Scientist: The target is a lipoyl-binding domain-containing protein: MAEEVHAEIVASVLEVLVKKGDAIAAGDTIVLLESMKMEIPVLAEVAGTIGDVSVSVGDVIQAGDLIAVIDD

The starting antibody Fv, numbered sequentially along each chain, is: VH: EVQLVESGAEVKKPGSSVKVSCKASGDTPRIYVDSWVRQAPGQGLEWMGGIFAYLGTTNYAQKFQGRVTITADESTSTAYMELSSLRSEDTAVYYCARLDLGNLSSDSNTAGLDVWGQGTTVTVSS VL: QSALTQPASVSGSLGQSVTISCTGSSSDIGDLEPVSWYQQHPGKAPNLMIYDGIRASGVSNRFSGSKSGNTASLTISGLQAEDEADYYCSSHENLTNLVFGGGTKLTVL

A model of the two together, with the target as the first chain:
């Protein structure tokens, strides 16, 4: 079952730490966001394989935006 | 909607400590900052410190460094502020207030303290 | 410099407009430092009015915020009696850290 990772806040994408095809474990960082001068990691909640990455460094994202997809 | 309810008024002696609680109810967000702001009688608002609950990161105003401890208990949705070595000038109303990063408008990469507790009066007297 | 400077008091007549200033260093109020405004009636908790120039939910469009250089401004148009209150600016150094101005008492004549 695919797990969609959505933004929970308005932020800038500071770093993308995964790419399509990467194996990922629960607790691994997918992207590093910045909001109000603080770095906020977005963590995988499930293990799997990165099926898609929808954001790039420098993007401004909003709550609800798709960040990545994790395939079983 | 989130509501913040603080613990009741306290009367304390100089040299003691006070611990004020701030319980959140309603639709609590996952990513937020709880700040503690005090106001002495007839005076302005003074930021004491805050906790970024998502990471557990705390920061304190330099004036209170060493005397203030801010914690959070996510299982009870309650934040705490403890101020030690109390003096008469610590007599004030102590507010908790919340910055909710999940409720930002699409036009801003920022927020303000949009939810406030009712305030806890702490009186320090001999 | 970390202090935000506000006038101690301002006044205006019913139906008029007033502007409350908030001045700090460029590190406190610059292009990247958001400024918020709070209204506080006597005996009540503060209430967020403006953050980074945006009105908080439920706040009348009579309230607007702007900034230029190291000065932020709160403008209240069509003054009403209930606008009589204390007003505080604040600036975020980062997500957790902020500073308040000294506050401005608005009297509605």
């Amino acid at each position: 079952m695919a797990e969609e990772v959505h933004a929970e806040i308005v932020a800038s994408v500071l770093e993308v730490l995964v790419k399509k095809g990467d194996a990922i474990a629960a607790g691994d960082t997918i992207v590093l966001l910045e909001s109000m001068k603080m770095e906020i990691p977005v963590l995988a909640e499930v293990a799997g394989t990165i099926g898609d990455v929808s954001v790039s460094v420098g993007d401004v994202i909003q709550a609800g935006d798709l960040i990545a997809v994790i395939d079983d | 909607e989130v509501q913040l309810v603080e613990s009741g008024a306290e009367v304390k002696k100089p040299g003691s400590s006070v611990k004020v609680s701030c319980k959140a109810s309603g639709d609590t967000p996952r990513i937020y900052v709880d700040s503690w702001v005090r106001q002495a009688p007839g005076q302005g608002l003074e930021w004491m410190g805050g906790i970024f609950a998502y990471l557990g990161t705390t920061n304190y105003a330099q004036k209170f460094q060493g005397r203030v401890t801010i914690t959070a208990d996510e299982s009870t949705s309650t934040a705490y502020m403890e101020l030690s070595s109390l003096r008469s000038e610590d007599t004030a109303v102590y507010y908790c207030a919340r910055l909710d990063l999940g409720n930002l408008s699409s036009d801003s990469n920022t927020a303000g303290l949009d939810v406030w507790g009712q305030g806890t009066t702490v009186t320090v007297s001999s | 410099q970390s202090a935000l400077t506000q006038p101690a008091s301002v006044s205006g007549s019913l139906g008029q407009s007033v502007t409350i200033s908030c001045t700090g260093s460029s590190s406190d109020i610059g292009d990247l430092e958001p400024v918020s405004w709070y209204q506080q009636h006597p005996g009540k908790a503060p209430n967020l009015m403006i953050y980074d120039g945006i009105r908080a939910s439920g706040v009348s469009n009579r309230f607007s915020g702007s900034k230029s250089g190291n000065t932020a401004s709160l403008t209240i148009s069509g003054l009403q009696a209930e606008d009589e209150a204390d007003y505080y600016c604040s600036s975020h150094e980062n997500l957790t850290n902020l500073v308040f101005g000294g506050g401005t008492k608005l009297t509605v004549l």

Colleague: All structures here are modelled, and every effect on binding is predicted from them rather than measured.

Scientist: What happens with VH L104I and VL P34F?

Colleague: The candidate ranks higher and becomes the template for further changes. VL Pro34 only grazes target Met36, whereas phenylalanine rests against Met36 and Lys37. VH residue 104 skims target Val10 either way. The ring plausibly adds nonpolar contact, but the two changes aren't separated.

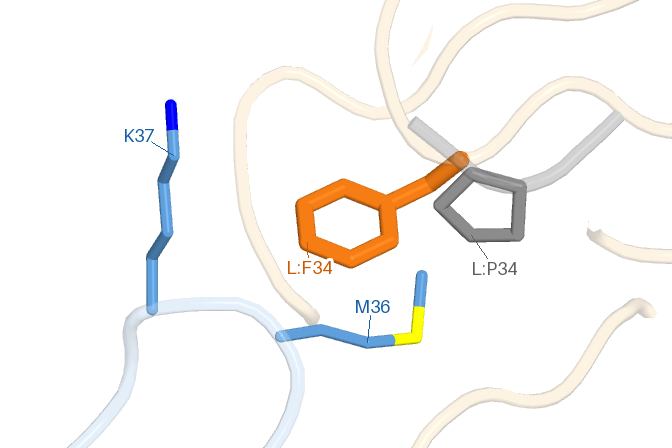
VL P34F beside target Met36 and Lys37, with the old side chain gray, the new one orange and the target blue. These views use one predicted model apiece and draw its polar contacts as dashes; the discussion ignores those that don't recur across predictions.

Scientist: And VH S106P/N109L?

Colleague: Predicted affinity increases, so both join the template. Proline replaces a backbone hydrogen bond to target Gln62 with packing. Leucine gives up asparagine's hydrogen bonds to target Ser12 and Ser35, keeps Ala11 and reaches Val60. Nonpolar contact may suit this patch, since polar groups must shed water to bind.

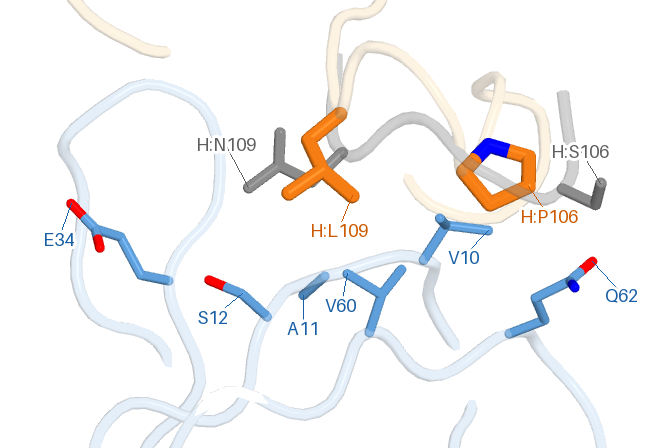
VH S106P/N109L with target Ala11, Ser12, Val60 and Gln62.

Scientist: How about VH Y54E with VL E93Q?

Colleague: That ranks far lower. VH Tyr54 lies against target Ile40 and hydrogen-bonds to the Pro41 backbone, while glutamate finds no lasting contact. VH Arg30 also loses its salt bridge to target Glu45. VL residue 93 stays peripheral, making the tyrosine's loss the likelier cause.

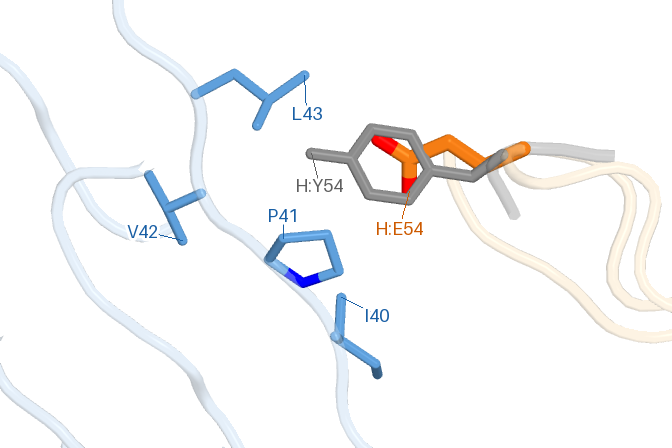
VH Y54E near target Ile40 and Pro41.

Scientist: What does VH T110I do?

Colleague: Predicted affinity is about the same, and the template stays. Both side chains sit against target Met36, so threonine's hydroxyl appears unimportant there.

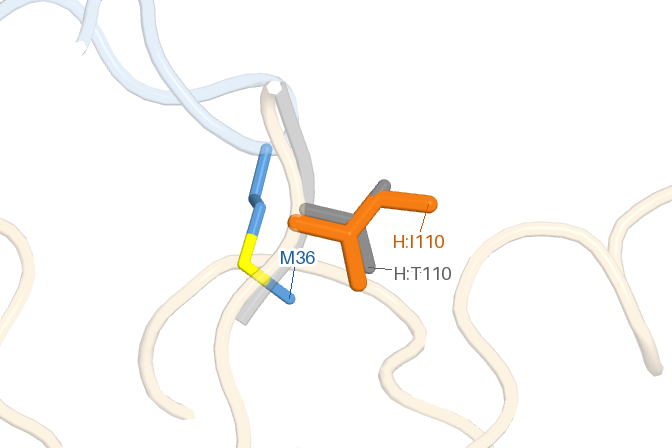
VH T110I beside target Met36.

Scientist: And VH R30S/L101F?

Colleague: This is expected to be a much weaker binder. Arginine's salt bridges to target Glu8 and Glu45 give way to serine's hydrogen bond to Glu8. Phenylalanine keeps leucine's contact with target Ile9 and adds Ile40, but the backbone hydrogen bond with Val10 disappears. Either loss could matter.

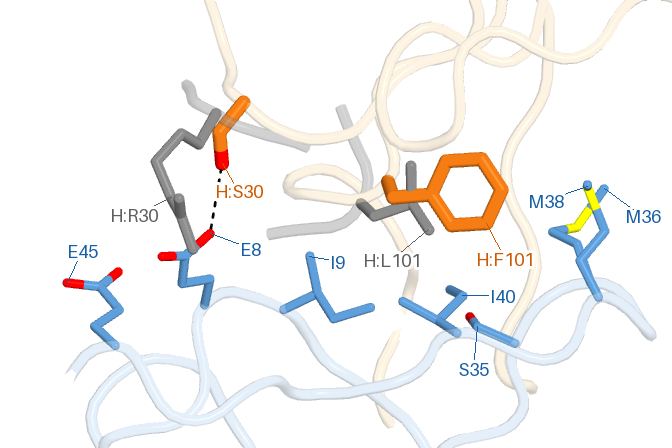
VH R30S/L101F with target Glu8, Ile9, Ile40 and Glu45.

Scientist: Where does VH I31R/Y54V rank?

Colleague: Far lower than the template. Arginine retains isoleucine's contacts with target Glu8 and Ile9 and forms a salt bridge to Glu8, but VH Arg30 loses its own bridges. Valine holds none of tyrosine's contacts. The neighbouring arginines may compete, and valine is probably too short to reach the target strand.

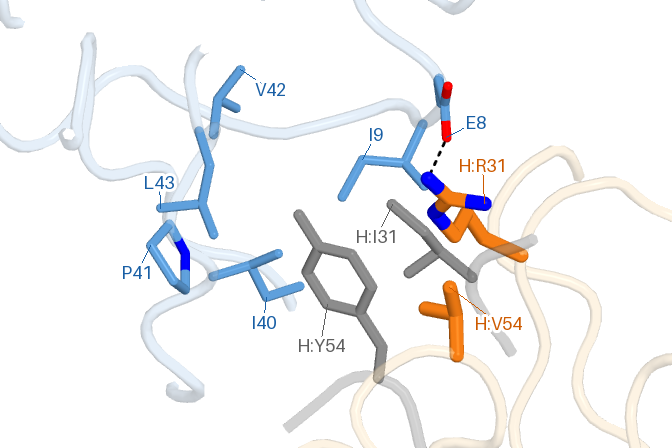
VH I31R/Y54V with target Glu8, Ile9, Ile40 and Pro41.

Scientist: What about VH F52H/L101W?

Colleague: Predicted affinity decreases sharply. In the template, VH Phe52 covers target Met38 and Ile40, while VH Leu101 engages target Ile9 and Val10. The candidate can't be placed reliably, so its contacts are unknown. Histidine's polarity or tryptophan's bulk might be responsible.

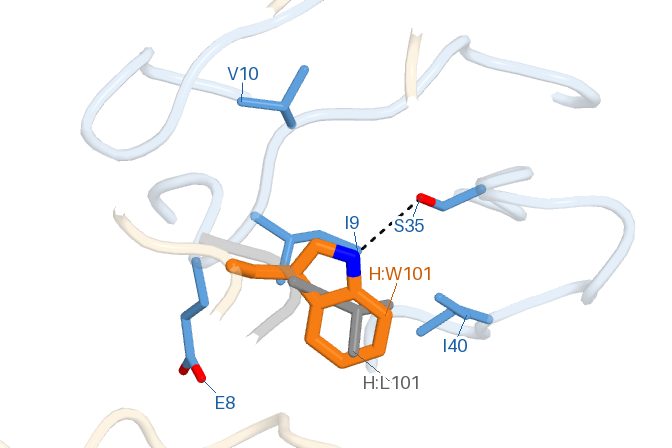
VH L101W near target Ile9, Val10 and Ile40.

Scientist: And VL E93D alone?

Colleague: It ranks lower. Either acid only brushes target Lys37. VL Leu95 loses contact with target Ser35, but the contacts offer no clear explanation.

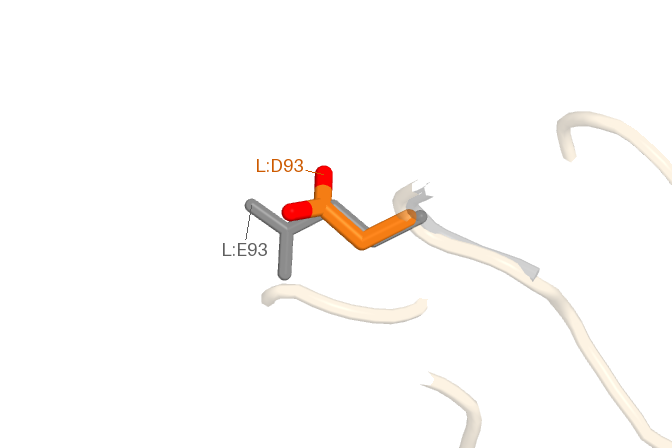
VL E93D, with no target residue near enough to draw.

Scientist: How does VH Y54L/L55F fare?

Colleague: A much weaker binder is expected. At VH 55, phenylalanine meets target Pro41 as leucine does. At VH 54, leucine loses both the contact with target Ile40 and the hydrogen bond to Pro41. Hydrophobicity alone seems insufficient there, although the other change may contribute.

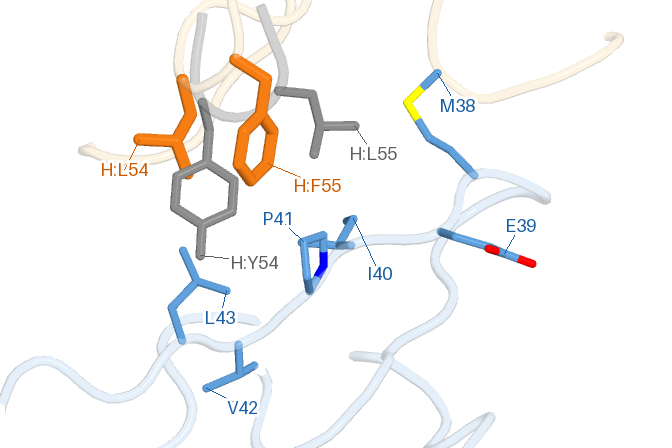
VH Y54L/L55F along target Met38 to Leu43.

Scientist: What comes of VH Y54R/P106A?

Colleague: Predicted affinity decreases. Alanine preserves proline's contact with target Gln62. Arginine abandons target Ile40 and Pro41 for a salt bridge to Glu8, while the bridge from VH Arg30 to target Glu45 and the backbone bond from VH Leu101 to target Val10 vanish. The new charge pair apparently can't compensate.

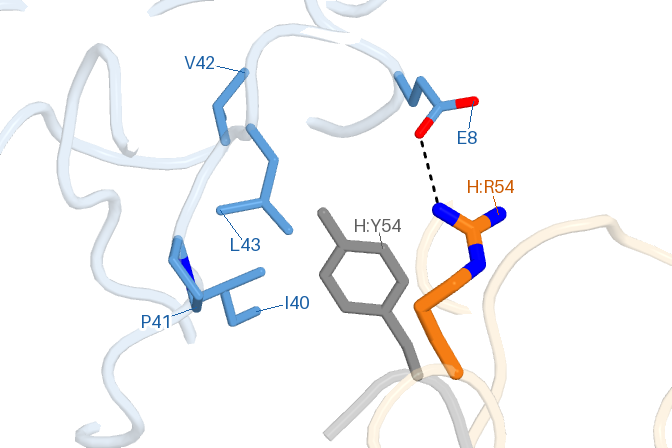
VH Y54R with target Glu8, Ile40 and Pro41.

Scientist: And VH L101N with VL L95S?

Colleague: The pair ranks far lower, and the binder shifts on the target. Asparagine still touches target Ile9, but bonds to the Glu8 backbone, and the Val10 bond is gone. Serine merely grazes target Lys37, losing leucine's packing against Ser35, Met36 and Met38 and its backbone bond with Met36. Both leucines may help seat their loops for backbone pairing.

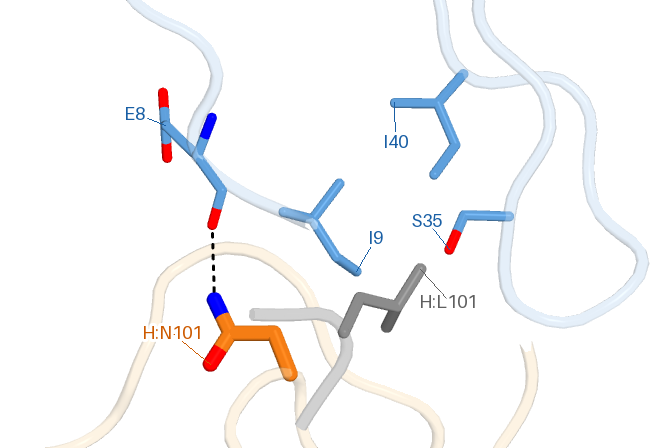
VH L101N near target Glu8, Ile9, Ser35 and Ile40.

Scientist: What does VH L109M give?

Colleague: Much the same ranking, so leucine stays. Methionine keeps target Ala11 and trades Val60 for Val10, seemingly an even nonpolar exchange.

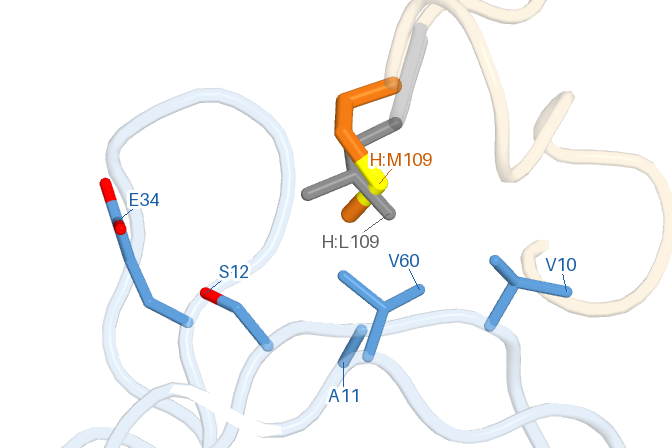
VH L109M with target Val10, Ala11 and Val60.

Scientist: And removing that side chain with VH L109G?

Colleague: Predicted affinity hardly moves, and the template is unchanged. Packing against target Ala11 and Val60 disappears, while VH Pro106 picks up target Val10. The leucine therefore looks dispensable. The earlier gain from VH S106P/N109L may reflect the proline or the removal of asparagine.

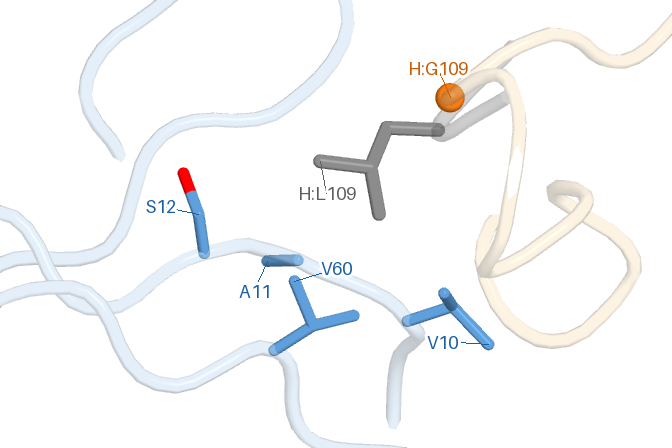
VH L109G near target Val10, Ala11, Ser12 and Val60.

Scientist: How about VH G102A?

Colleague: This is expected to be a stronger binder, and it becomes the template. Both residues only skim target Glu8, Ile9, Val10 and Ala63, so contacts don't explain the gain. Alanine restricts the backbone more than glycine and may steady the loop.

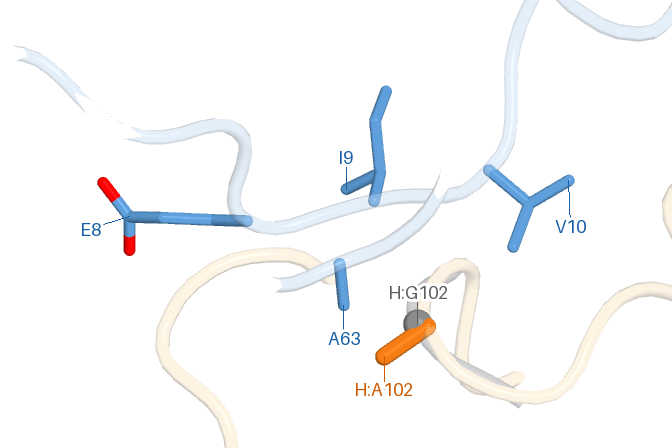
VH G102A with target Glu8, Ile9, Val10 and Ala63.

Scientist: And VL V35L?

Colleague: It ranks about level and isn't carried forward. Neither residue has a persistent contact with the target.

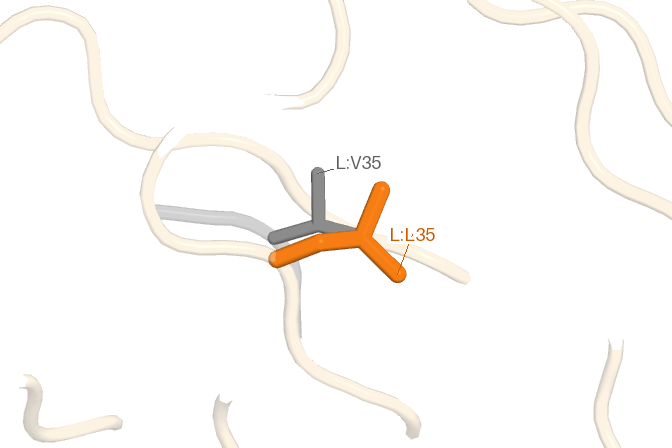
VL V35L, with no target residue within drawing range.

Scientist: What happens with VH L101M and VL N94E?

Colleague: The candidate ranks lower. Methionine preserves the packing against target Ile9 and the backbone bond with Val10. Glutamate loosens asparagine's contact with target Met38, and VL Leu95 slips off target Ser35. A charge may fit poorly beside the target's methionines, though neither change is isolated.

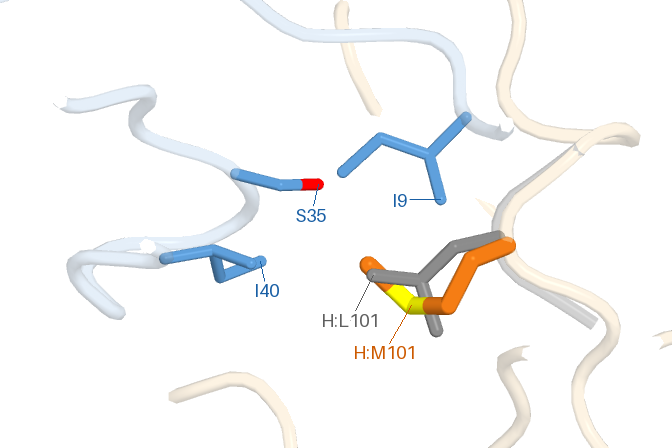
VH L101M beside target Ile9, Ser35 and Ile40.

Scientist: And VH A102G/I104L?

Colleague: Predicted affinity decreases. Both residues at VH 104 rest against target Val10, and glycine loses only a glancing contact with target Ala63. This agrees with alanine's earlier advantage and leaves isoleucine's own contribution unresolved.

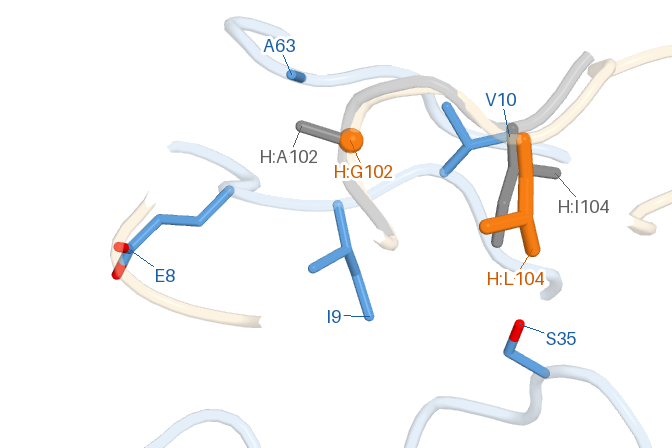
VH A102G/I104L with target Glu8, Ile9, Val10 and Ala63.

Scientist: Which candidate is best overall?

Colleague: The template carrying VH G102A/L104I/S106P/N109L and VL P34F. It ranks far higher than the start, and its interface is modelled with confidence: VH: EVQLVESGAEVKKPGSSVKVSCKASGDTPRIYVDSWVRQAPGQGLEWMGGIFAYLGTTNYAQKFQGRVTITADESTSTAYMELSSLRSEDTAVYYCARLDLANISPDSLTAGLDVWGQGTTVTVSS VL: QSALTQPASVSGSLGQSVTISCTGSSSDIGDLEFVSWYQQHPGKAPNLMIYDGIRASGVSNRFSGSKSGNTASLTISGLQAEDEADYYCSSHENLTNLVFGGGTKLTVL

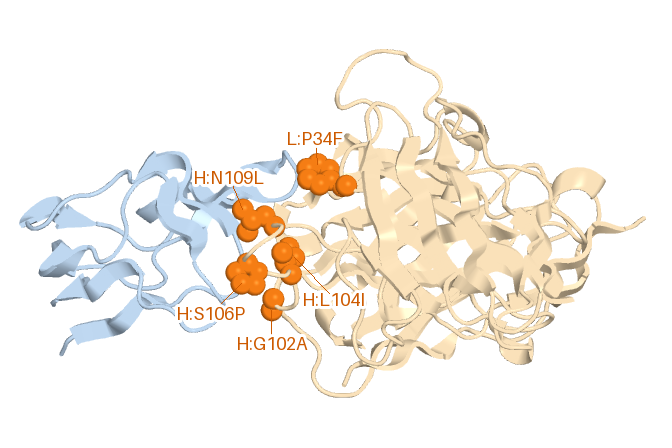
The final complex, with the target pale blue, the binder pale orange and side chains that differ from the start as orange spheres.

Scientist: What does this target want from a binder?

Colleague: The predictions favor nonpolar cover for target Met36, Met38, Ile40 and Pro41, supplied by rings at VL Phe34, VL His92 and VH Phe52, along with VL Leu95 and VH Leu55. Aliphatic VH Ile31, Leu101 and Ile104 meet target Ile9 and Val10, and backbone hydrogen bonds anchor VH Leu101 and VL Leu95. VH Tyr54 offers both a ring and a hydrogen bond, and every candidate replacing it ranks lower, though always alongside another change. Complementary charges pair VH Arg30 with target Glu8 and Glu45, and VL Glu33 with target Lys37.

They also favor alanine over glycine at VH 102, and possibly proline at VH 106, while VH 109, VH 110 and VL 35 tolerate the changes tried on their templates. They argue against aspartate at VL 93 and, on evidence from paired changes, against replacing VH Leu101, making the nonpolar anchors polar, or adding a salt bridge at the expense of existing ones.